# Fitting an antibody to an ArsR family regulator

A protein surface that mixes charged, polar and hydrophobic groups poses a problem of compensation: a binder must cover the nonpolar patches while replacing the hydrogen bonds that polar groups lose as water leaves. The site considered here, on a bacterial ArsR family transcriptional regulator, is such a surface, built from helices and neighboring loops. The binder is an antibody Fv. All structures and binding outcomes below come from computation, and none has been measured.

Target sequence: MLNPNNKTHVIRSVMKAIYNLSDEENYSVYDAEDIASYLGLKQKIVDETIAILWDAGFLVECMTREDDGAATYCLTDRAIDLVEMG

Starting Fv: VH: QVQLQESGPGLVKPSETLSLTCTVSGYSDSSSGLLGWIRQPPGKGLEWIGSIISTGSTFYNPSLKTRVTISVDTSKNQFSLKLSSVTAADTAVYYCARENLGGPDEDDFDYDALAIWGQGTMVTVSS VL: QSALTQPPSASGSPGQSVTISCTGTSSDVRLINDLSWYQQHPGKAPKLMIYEVSERASGVPDRFSGSKSGNTASLTVSGLQAEDEADYYCSSVRRGGLYVFGGGTKLTVL

The two are predicted to dock like this:
């Protein structure tokens, strides 16, 4: 059960979504709007969670998309290890 | 409650394009969540064809990706599947399915799981 | 040839417990970390029973439970009833957003 006010569960869900949306070479074309759409969560919740993950050193920017300038996000190696431990 | 309904021709000739529509109805935020297309040949298992999210981004089964196009019309709450160059091997029941998009008070929120399914539509590829 | 392997069949008598396995391939051991189970009666659409390995979907009776150990997920049906006779599929999402289904297990209630 996911409660948007349960920050630990939301943080884990967003981190797992970023993992799933990246390829085996840890590359992603998916921005924060795509992540929110993938999870079915409100944009504000996802944006706040990305900021938390960024500040914790779990994210890097993969690329800036040419069509709209949006940043895409990937996990750091540390975060990948955490997700893959299960 | 969200409901899904597949529609399209039940008979398609070989080498032509199979074209199906999934209409989403009921109370839902039709602009979020993932919708998938899954097929099942008679007497066989489930095969995921591809998925789409409301931003238009698509995910395709590598075995089908050269022949498949999935699109969304969010103004009509409709998703489409096109599968080109069909053969008898594409004869199957075709389903659309969606992940559960529960609000904050929902007991389950499950990405990577298809909680809501259409009834399915049989498509036969035959001369 | 699915990345998730299930036995083709399983059986039990009413009141017994039956376990259906779903094993990831050696090249994709992460698949069972977030795995779902679907039930499908003949002529009907699949119904989600379990998600996130062990969470029951809404309305699914307690006699259905999910677990994992190593590279194998398990669906256990206890107190087996006639209506449990159906096909069961495991499913997961591979990195890249790619859904995978197991080959399915036909559960027969003797």
């Amino acid at each position: 059960m996911l409660n948007p006010n349960n920050k630990t569960h939301v943080i884990r869900s967003v981190m797992k979504a970023i993992y799933n949306l990246s390829d085996e070479e840890n590359y992603s074309v998916y921005d924060a709007e795509d992540i929110a759409s993938y999870l079915g969560l409100k944009q504000k919740i996802v944006d706040e969670t990305i900021a938390i993950l960024w500040d914790a050193g779990f994210l890097v920017e993969c690329m800036t998309r040419e069509d709209d300038g949006a940043a895409t996000y990937c996990l750091t190696d540390r975060a990948i290890d955490l997700v893959e431990m299960g | 409650q969200v409901q899904l309904q597949e529609s399209g021709p039940g008979l398609v000739k070989p080498s032509e394009t199979l074209s199906l529509t999934c209409t989403v109805s009921g109370y839902s935020d039709s602009s979020s969540g993932l919708l998938g297309w899954i097929r099942q040949p008679p007497g066989k298992g489930l095969e995921w064809i591809g998925s789409i999210i409301s931003t238009g981004s698509t995910f395709y089964n590598p075995s089908l990706k050269t022949r498949v196009t999935i699109s969304v019309d969010t103004s009509k709450n409709q998703f489409s599947l096109k599968l080109s160059s069909v053969t008898a091997a594409d004869t199957a029941v075709y389903y659309c399915a969606r992940e559960n998009l529960g609000g904050p008070d929902e007991d389950d929120f499950d990405y990577d799981a298809l909680a809501i399914w259409g009834q399915g539509t049989m498509v036969t590829v035959s001369s | 040839q699915s990345a998730l392997t299930q036995p083709p069949s399983a059986s039990g008598s009413p009141g017994q417990s039956v376990t259906i396995s779903c094993t990831g391939t050696s090249s994709d051991v992460r698949l069972i970390n977030d795995l779902s189970w679907y039930q499908q009666h003949p002529g009907k659409a699949p119904k989600l029973m379990i998600y996130e390995v062990s969470e029951r979907a809404s309305g699914v009776p307690d006699r259905f439970s999910g677990s994992k150990s190593g590279n194998t997920a398990s669906l256990t049906v206890s107190g087996l009833q006639a209506e449990d006779e159906a096909d069961y599929y495991c499913s997961s999402v591979r990195r890249g957003g790619l859904y995978v289904f197991g080959g399915g297990t036909k559960l027969t209630v003797l």

Heavy-chain residues carry the prefix H:, light-chain residues L:, and target residues no prefix. Numbering runs sequentially along each chain. Each round is compared with the parent sequence, the best design up to that point.

## Round 1: L:R30K and L:G96L

Under L:R30K and L:G96L, predicted binding is far worse. In the parent, L:R30 of CDR-L1 forms a salt bridge with E84 and hydrogen-bonds to its backbone, while L:G96 of CDR-L3 makes backbone-to-backbone hydrogen bonds with N20 and S22. The variant cannot be placed reliably on the target. Lysine keeps the charge but lacks arginine's broad hydrogen-bonding group, and leucine may crowd a close backbone approach. Either could be responsible, and the parent stands.

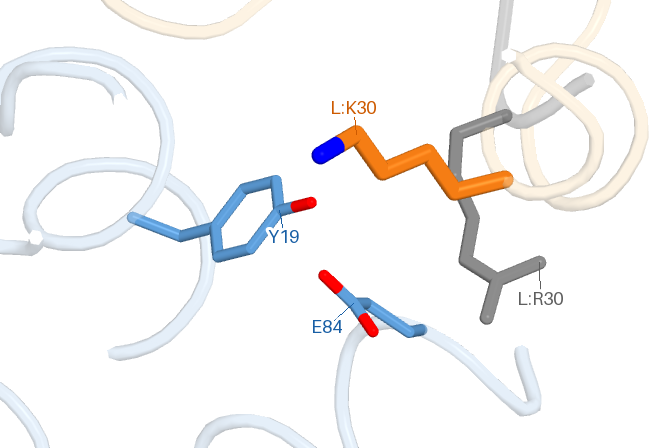
L:R30K beside target Y19 and E84, with the old side chain in gray, the new one in orange and target residues in blue. Only one of the repeated predictions is pictured each time, with dashes for its possible hydrogen bonds; the text follows the consensus of the predictions, so the two can differ.

## Round 2: H:D107L and H:F109D

With H:D107L and H:F109D, predicted affinity is severely compromised. Both lie in CDR-H3, where H:D107 has no lasting target contact and H:F109 rests against L39 and L41. No dependable binding mode emerges. A carboxylate beside those leucines is plausibly costly, although the change at H:107 may also matter. Neither substitution is kept.

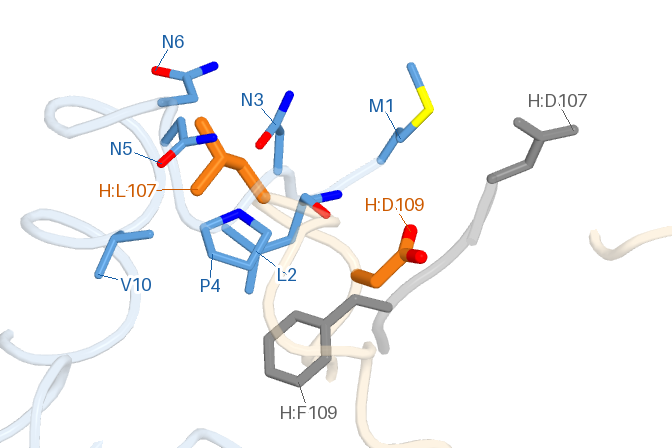
H:F109D and H:D107L, overlaid on the parent's pose, with target residues M1 through N6 and V10.

## Round 3: H:S32G and H:F109L

When introduced together, H:S32G and H:F109L have essentially no effect on predicted binding. Position H:32 in CDR-H1 only grazes S37 and G40, as either serine or glycine. Leucine at H:109 gives up the packing against L39 and L41, while H:S57 gains a hydrogen bond to D34 and H:Y111 reaches H9. The phenylalanine contact therefore seems dispensable, or at least replaceable. The parent is retained.

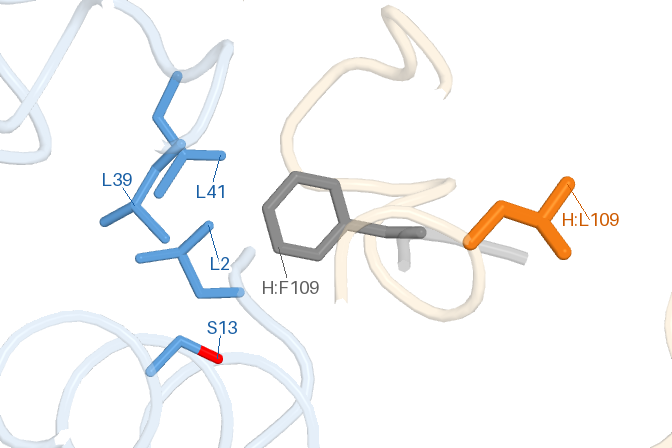
H:F109L with target L2, S13, L39 and L41.

## Round 4: H:G33Y and H:D107W

All told, the H:G33Y and H:D107W variant is predicted to bind far more weakly. The backbone of H:G33 in CDR-H1 hydrogen-bonds to that of S37, an approach that may leave no room for a tyrosine ring. Tryptophan also adds bulk at H:107, which had no steady contact. The variant's placement is uncertain and the two effects cannot be separated, so both are dropped.

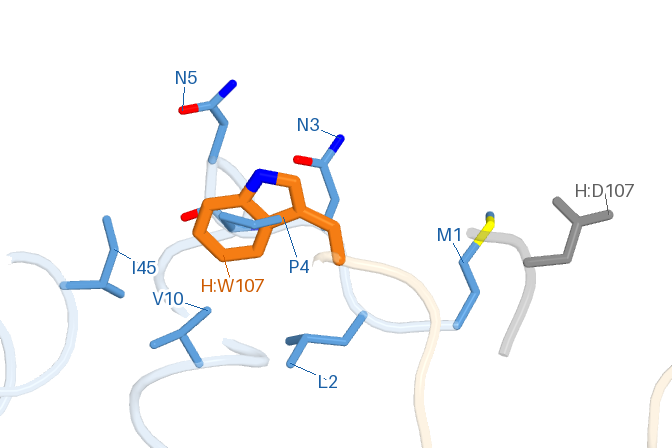
H:D107W, overlaid on the parent's pose, near target M1 through N5, V10 and I45.

## Round 5: H:F59V and L:Y51W

Evaluated together, H:F59V and L:Y51W greatly hurt modelled binding. H:F59 of CDR-H2 lies against L21 and Y30, a hydrophobic patch that the smaller valine would probably cover poorly. L:Y51 is a framework residue without a persistent target contact, though enlarging it could disturb nearby loops. With no reliable complex to inspect, the cause remains open. The parent is unchanged.

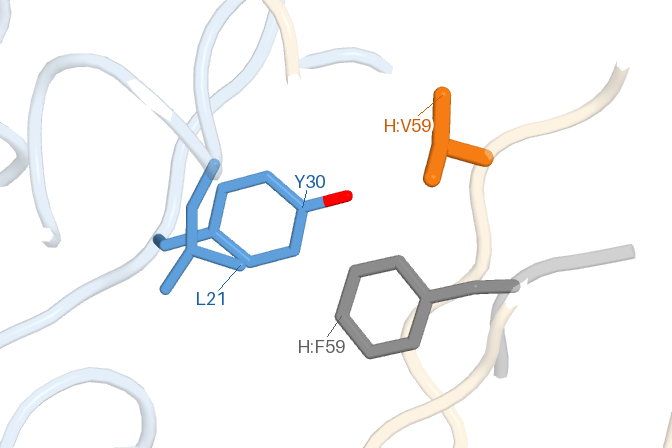
H:F59V with target L21 and Y30.

## Round 6: L:G97Q

Under L:G97Q, binding is predicted to be worse. The parent's glycine, in CDR-L3, makes a backbone-to-backbone hydrogen bond with N20, whereas the variant finds no well-defined position on the target. A long polar side chain may be hard to accommodate where the loop runs so close. Glutamine is not adopted.

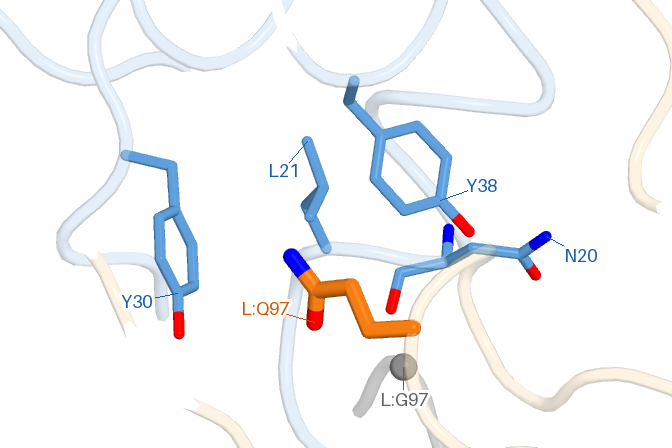
L:G97Q, overlaid on the parent's pose, with target N20, L21, Y30 and Y38.

## Round 7: H:L101F

For H:L101F, computed affinity is essentially unaltered. This CDR-H3 leucine merely brushes G40, while phenylalanine settles against both L39 and G40. In addition, H:S57 hydrogen-bonds to D34 and H:F109 meets V10. These added contacts bring no clear predicted benefit, and the parent stays.

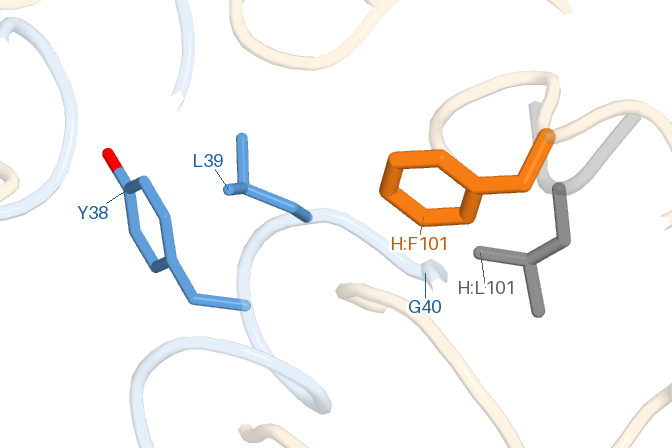
H:L101F with target Y38, L39 and G40.

## Round 8: H:G33T

When introduced alone, H:G33T severely impairs predicted binding. The parent's backbone hydrogen bond to S37 gives way to a complex that cannot be modelled with confidence. This round isolates the position: even a modest side chain is poorly tolerated. Presumably the tight approach, or the loop's backbone shape, depends on glycine, which is retained.

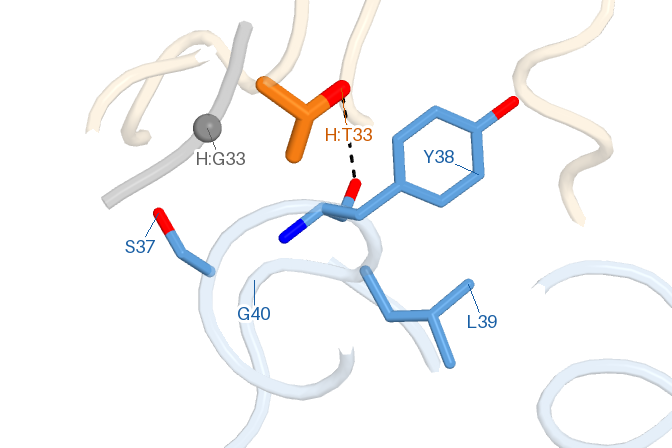
H:G33T beside target S37, Y38, L39 and G40.

## Round 9: H:G33Y and H:T58V

All told, the H:G33Y and H:T58V variant is expected to bind much more weakly. H:T58 of CDR-H2 has only a glancing contact with Y30, and valine is similar in shape. No trustworthy placement results. Given round 8, losing the glycine next to S37 is the likelier cause, although H:T58V is untested alone. Both are discarded.

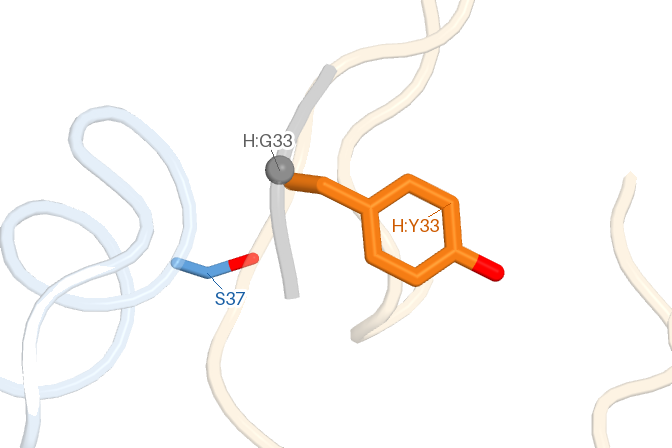
H:G33Y, overlaid on the parent's pose, beside target S37.

## Round 10: H:G102S and L:G97P

Evaluated as a pair, H:G102S and L:G97P greatly help predicted binding. Position H:102 in CDR-H3 has no steady target contact before or after. At L:97, proline trades the backbone hydrogen bond with N20 for packing against Y38. Its compact nonpolar ring suits an aromatic neighbor and may stiffen the loop, unlike the flexible glutamine of round 6. Serine could contribute indirectly through the shape of CDR-H3, so the credit belongs to the pair. This variant becomes the parent sequence.

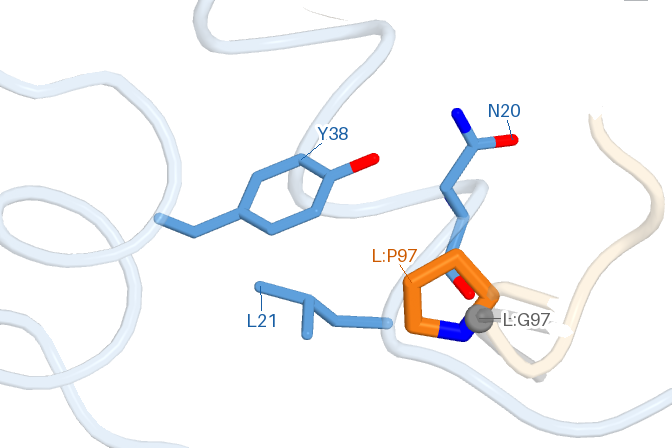
L:G97P with target N20, L21 and Y38.

## Round 11: H:Y111W

Under H:Y111W, predicted binding is largely unaffected. In the starting design this CDR-H3 tyrosine lies against S13, K16, Y38 and L39, but in the current parent it has no persistent contact. Tryptophan recovers that same patch. The contacts do not explain why no benefit follows, and the substitution is left out.

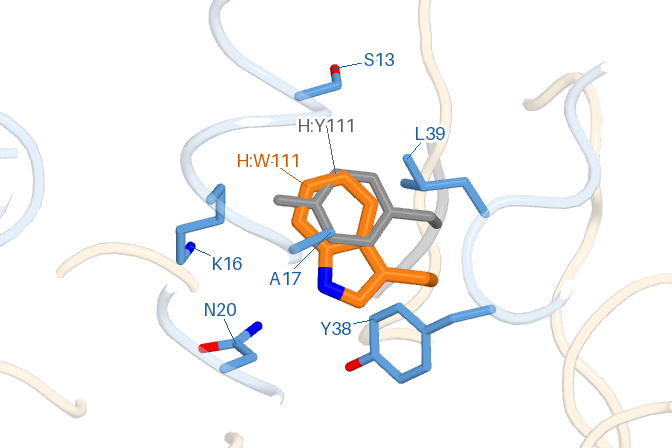
H:Y111W with target S13, K16, A17, N20, Y38 and L39.

## Round 12: H:I53V and H:S54L

With H:I53V and H:S54L in CDR-H2, modelled affinity is badly compromised. Isoleucine touches D34, S37 and Y38, while the shorter valine no longer reaches D34. Leucine at H:54 preserves the backbone hydrogen bond to S37 but loses the one made by the serine hydroxyl. A new contact between H:E106 and N6 does not make up the difference. Looser packing and the missing hydroxyl may both contribute. The parent is kept.

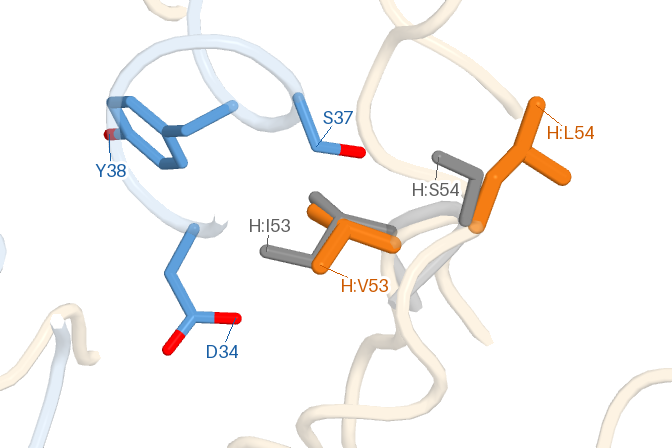
H:I53V and H:S54L with target D34, S37 and Y38.

## Round 13: L:L31K

When introduced into CDR-L1, L:L31K impairs predicted binding. The leucine has no stable target contact, whereas lysine forms a salt bridge with E24, and H:D107 gains a hydrogen bond to N6. However, the salt bridge between L:D34 and K16 disappears. The new ion pair may be worth less than the one it displaces. Leucine remains.

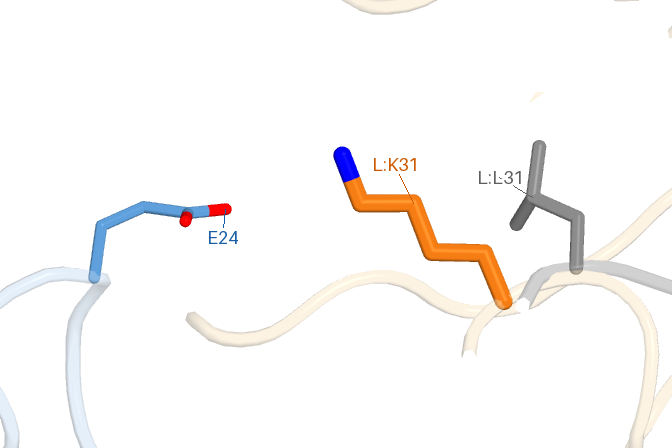
L:L31K with target E24.

## Round 14: H:T58D and L:P97Y

All told, the H:T58D and L:P97Y variant is predicted to bind far more weakly. Aspartate introduces a charge where threonine skims Y30, and tyrosine replaces the proline resting against Y38. The bound arrangement becomes uncertain. A need for compactness at L:97 would fit glycine, glutamine, proline and tyrosine alike, but the aspartate may share the blame. Neither is carried forward.

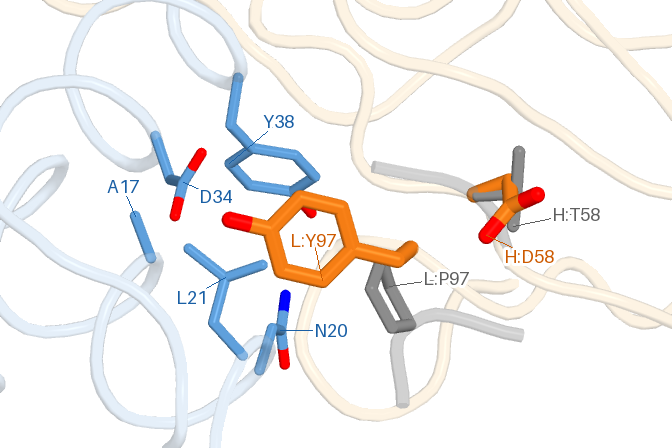
L:P97Y and H:T58D, overlaid on the parent's pose, with target A17, N20, L21, D34 and Y38.

## Round 15: H:S57R

Evaluated alone, H:S57R helps predicted binding. The serine in CDR-H2 contacts Y30. Arginine keeps that contact, extends along D34 and forms a salt bridge with it. Its positive charge also comes near R65, but the favorable pairing appears to outweigh any repulsion. This variant becomes the parent sequence.

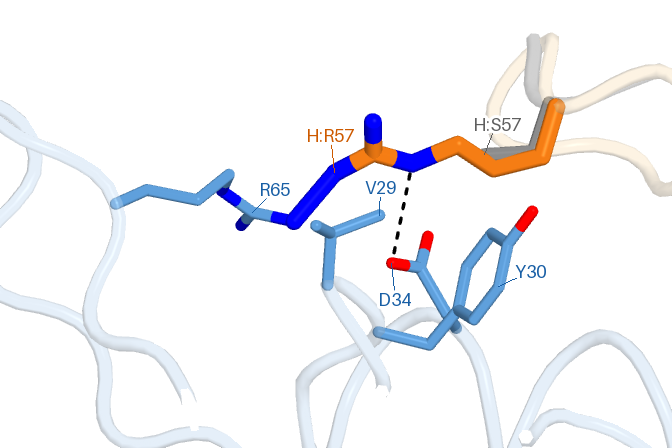
H:S57R with target V29, Y30, D34 and R65.

## Round 16: L:R30Q and L:R95Y

Under L:R30Q and L:R95Y, predicted binding is far worse. In this parent, L:R30 forms salt bridges with E24 and E84, whereas glutamine simply lies against Y19 and E84. L:R95 of CDR-L3 hydrogen-bonds to S22, N26 and the backbones of Y19 and D23. Tyrosine touches N20, D23 and E24 but makes none of those bonds. L:G96 also loses its backbone bond to S22, while L:N33 gains contact with G86. This acidic region probably prefers positively charged hydrogen-bond donors, though the two effects are not separable. The parent stands.

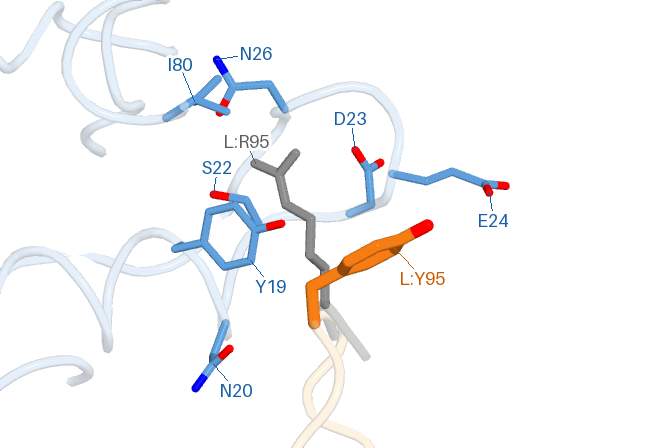
L:R95Y with target Y19, N20, S22, D23, E24, N26 and I80.

## What this target asks of a binder

The best design carries H:S57R, H:G102S and L:G97P. It has a confidently modelled interface and is predicted to bind far better than the starting Fv.

Final Fv: VH: QVQLQESGPGLVKPSETLSLTCTVSGYSDSSSGLLGWIRQPPGKGLEWIGSIISTGRTFYNPSLKTRVTISVDTSKNQFSLKLSSVTAADTAVYYCARENLSGPDEDDFDYDALAIWGQGTMVTVSS VL: QSALTQPPSASGSPGQSVTISCTGTSSDVRLINDLSWYQQHPGKAPKLMIYEVSERASGVPDRFSGSKSGNTASLTVSGLQAEDEADYYCSSVRRGPLYVFGGGTKLTVL

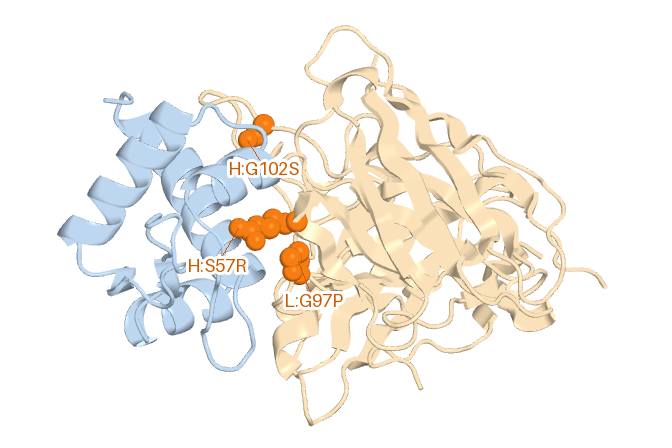
The final complex, with the target in pale blue, the binder in pale orange and side chains that differ from the start as orange spheres.

Along target Y30 to Y38, the predictions favor glycine at H:33 and arginine at H:57, each supported by a single substitution. Paired substitutions suggest keeping hydrophobic H:I53 and H:F59 and the hydroxyl of H:S54. H:L34 against Y38 and H:T55 bonded to D34 complete this surface but are untested.

Around Y19 to N26 and E84, the predictions favor arginines at L:30 and L:95, glycine at L:96, and proline at L:97 against N20 and Y38, accompanied by H:S102. All of this evidence comes from paired changes. In the final model, acidic L:D34 and H:D112 pair with K16, and H:D112 also hydrogen-bonds to N20 and Y38.

The predictions argue against side chains at H:33, long or bulky residues at L:97, and new salt bridges that come at the expense of existing ones. Larger aromatics at H:101 and H:111 add contact without a clear computed gain.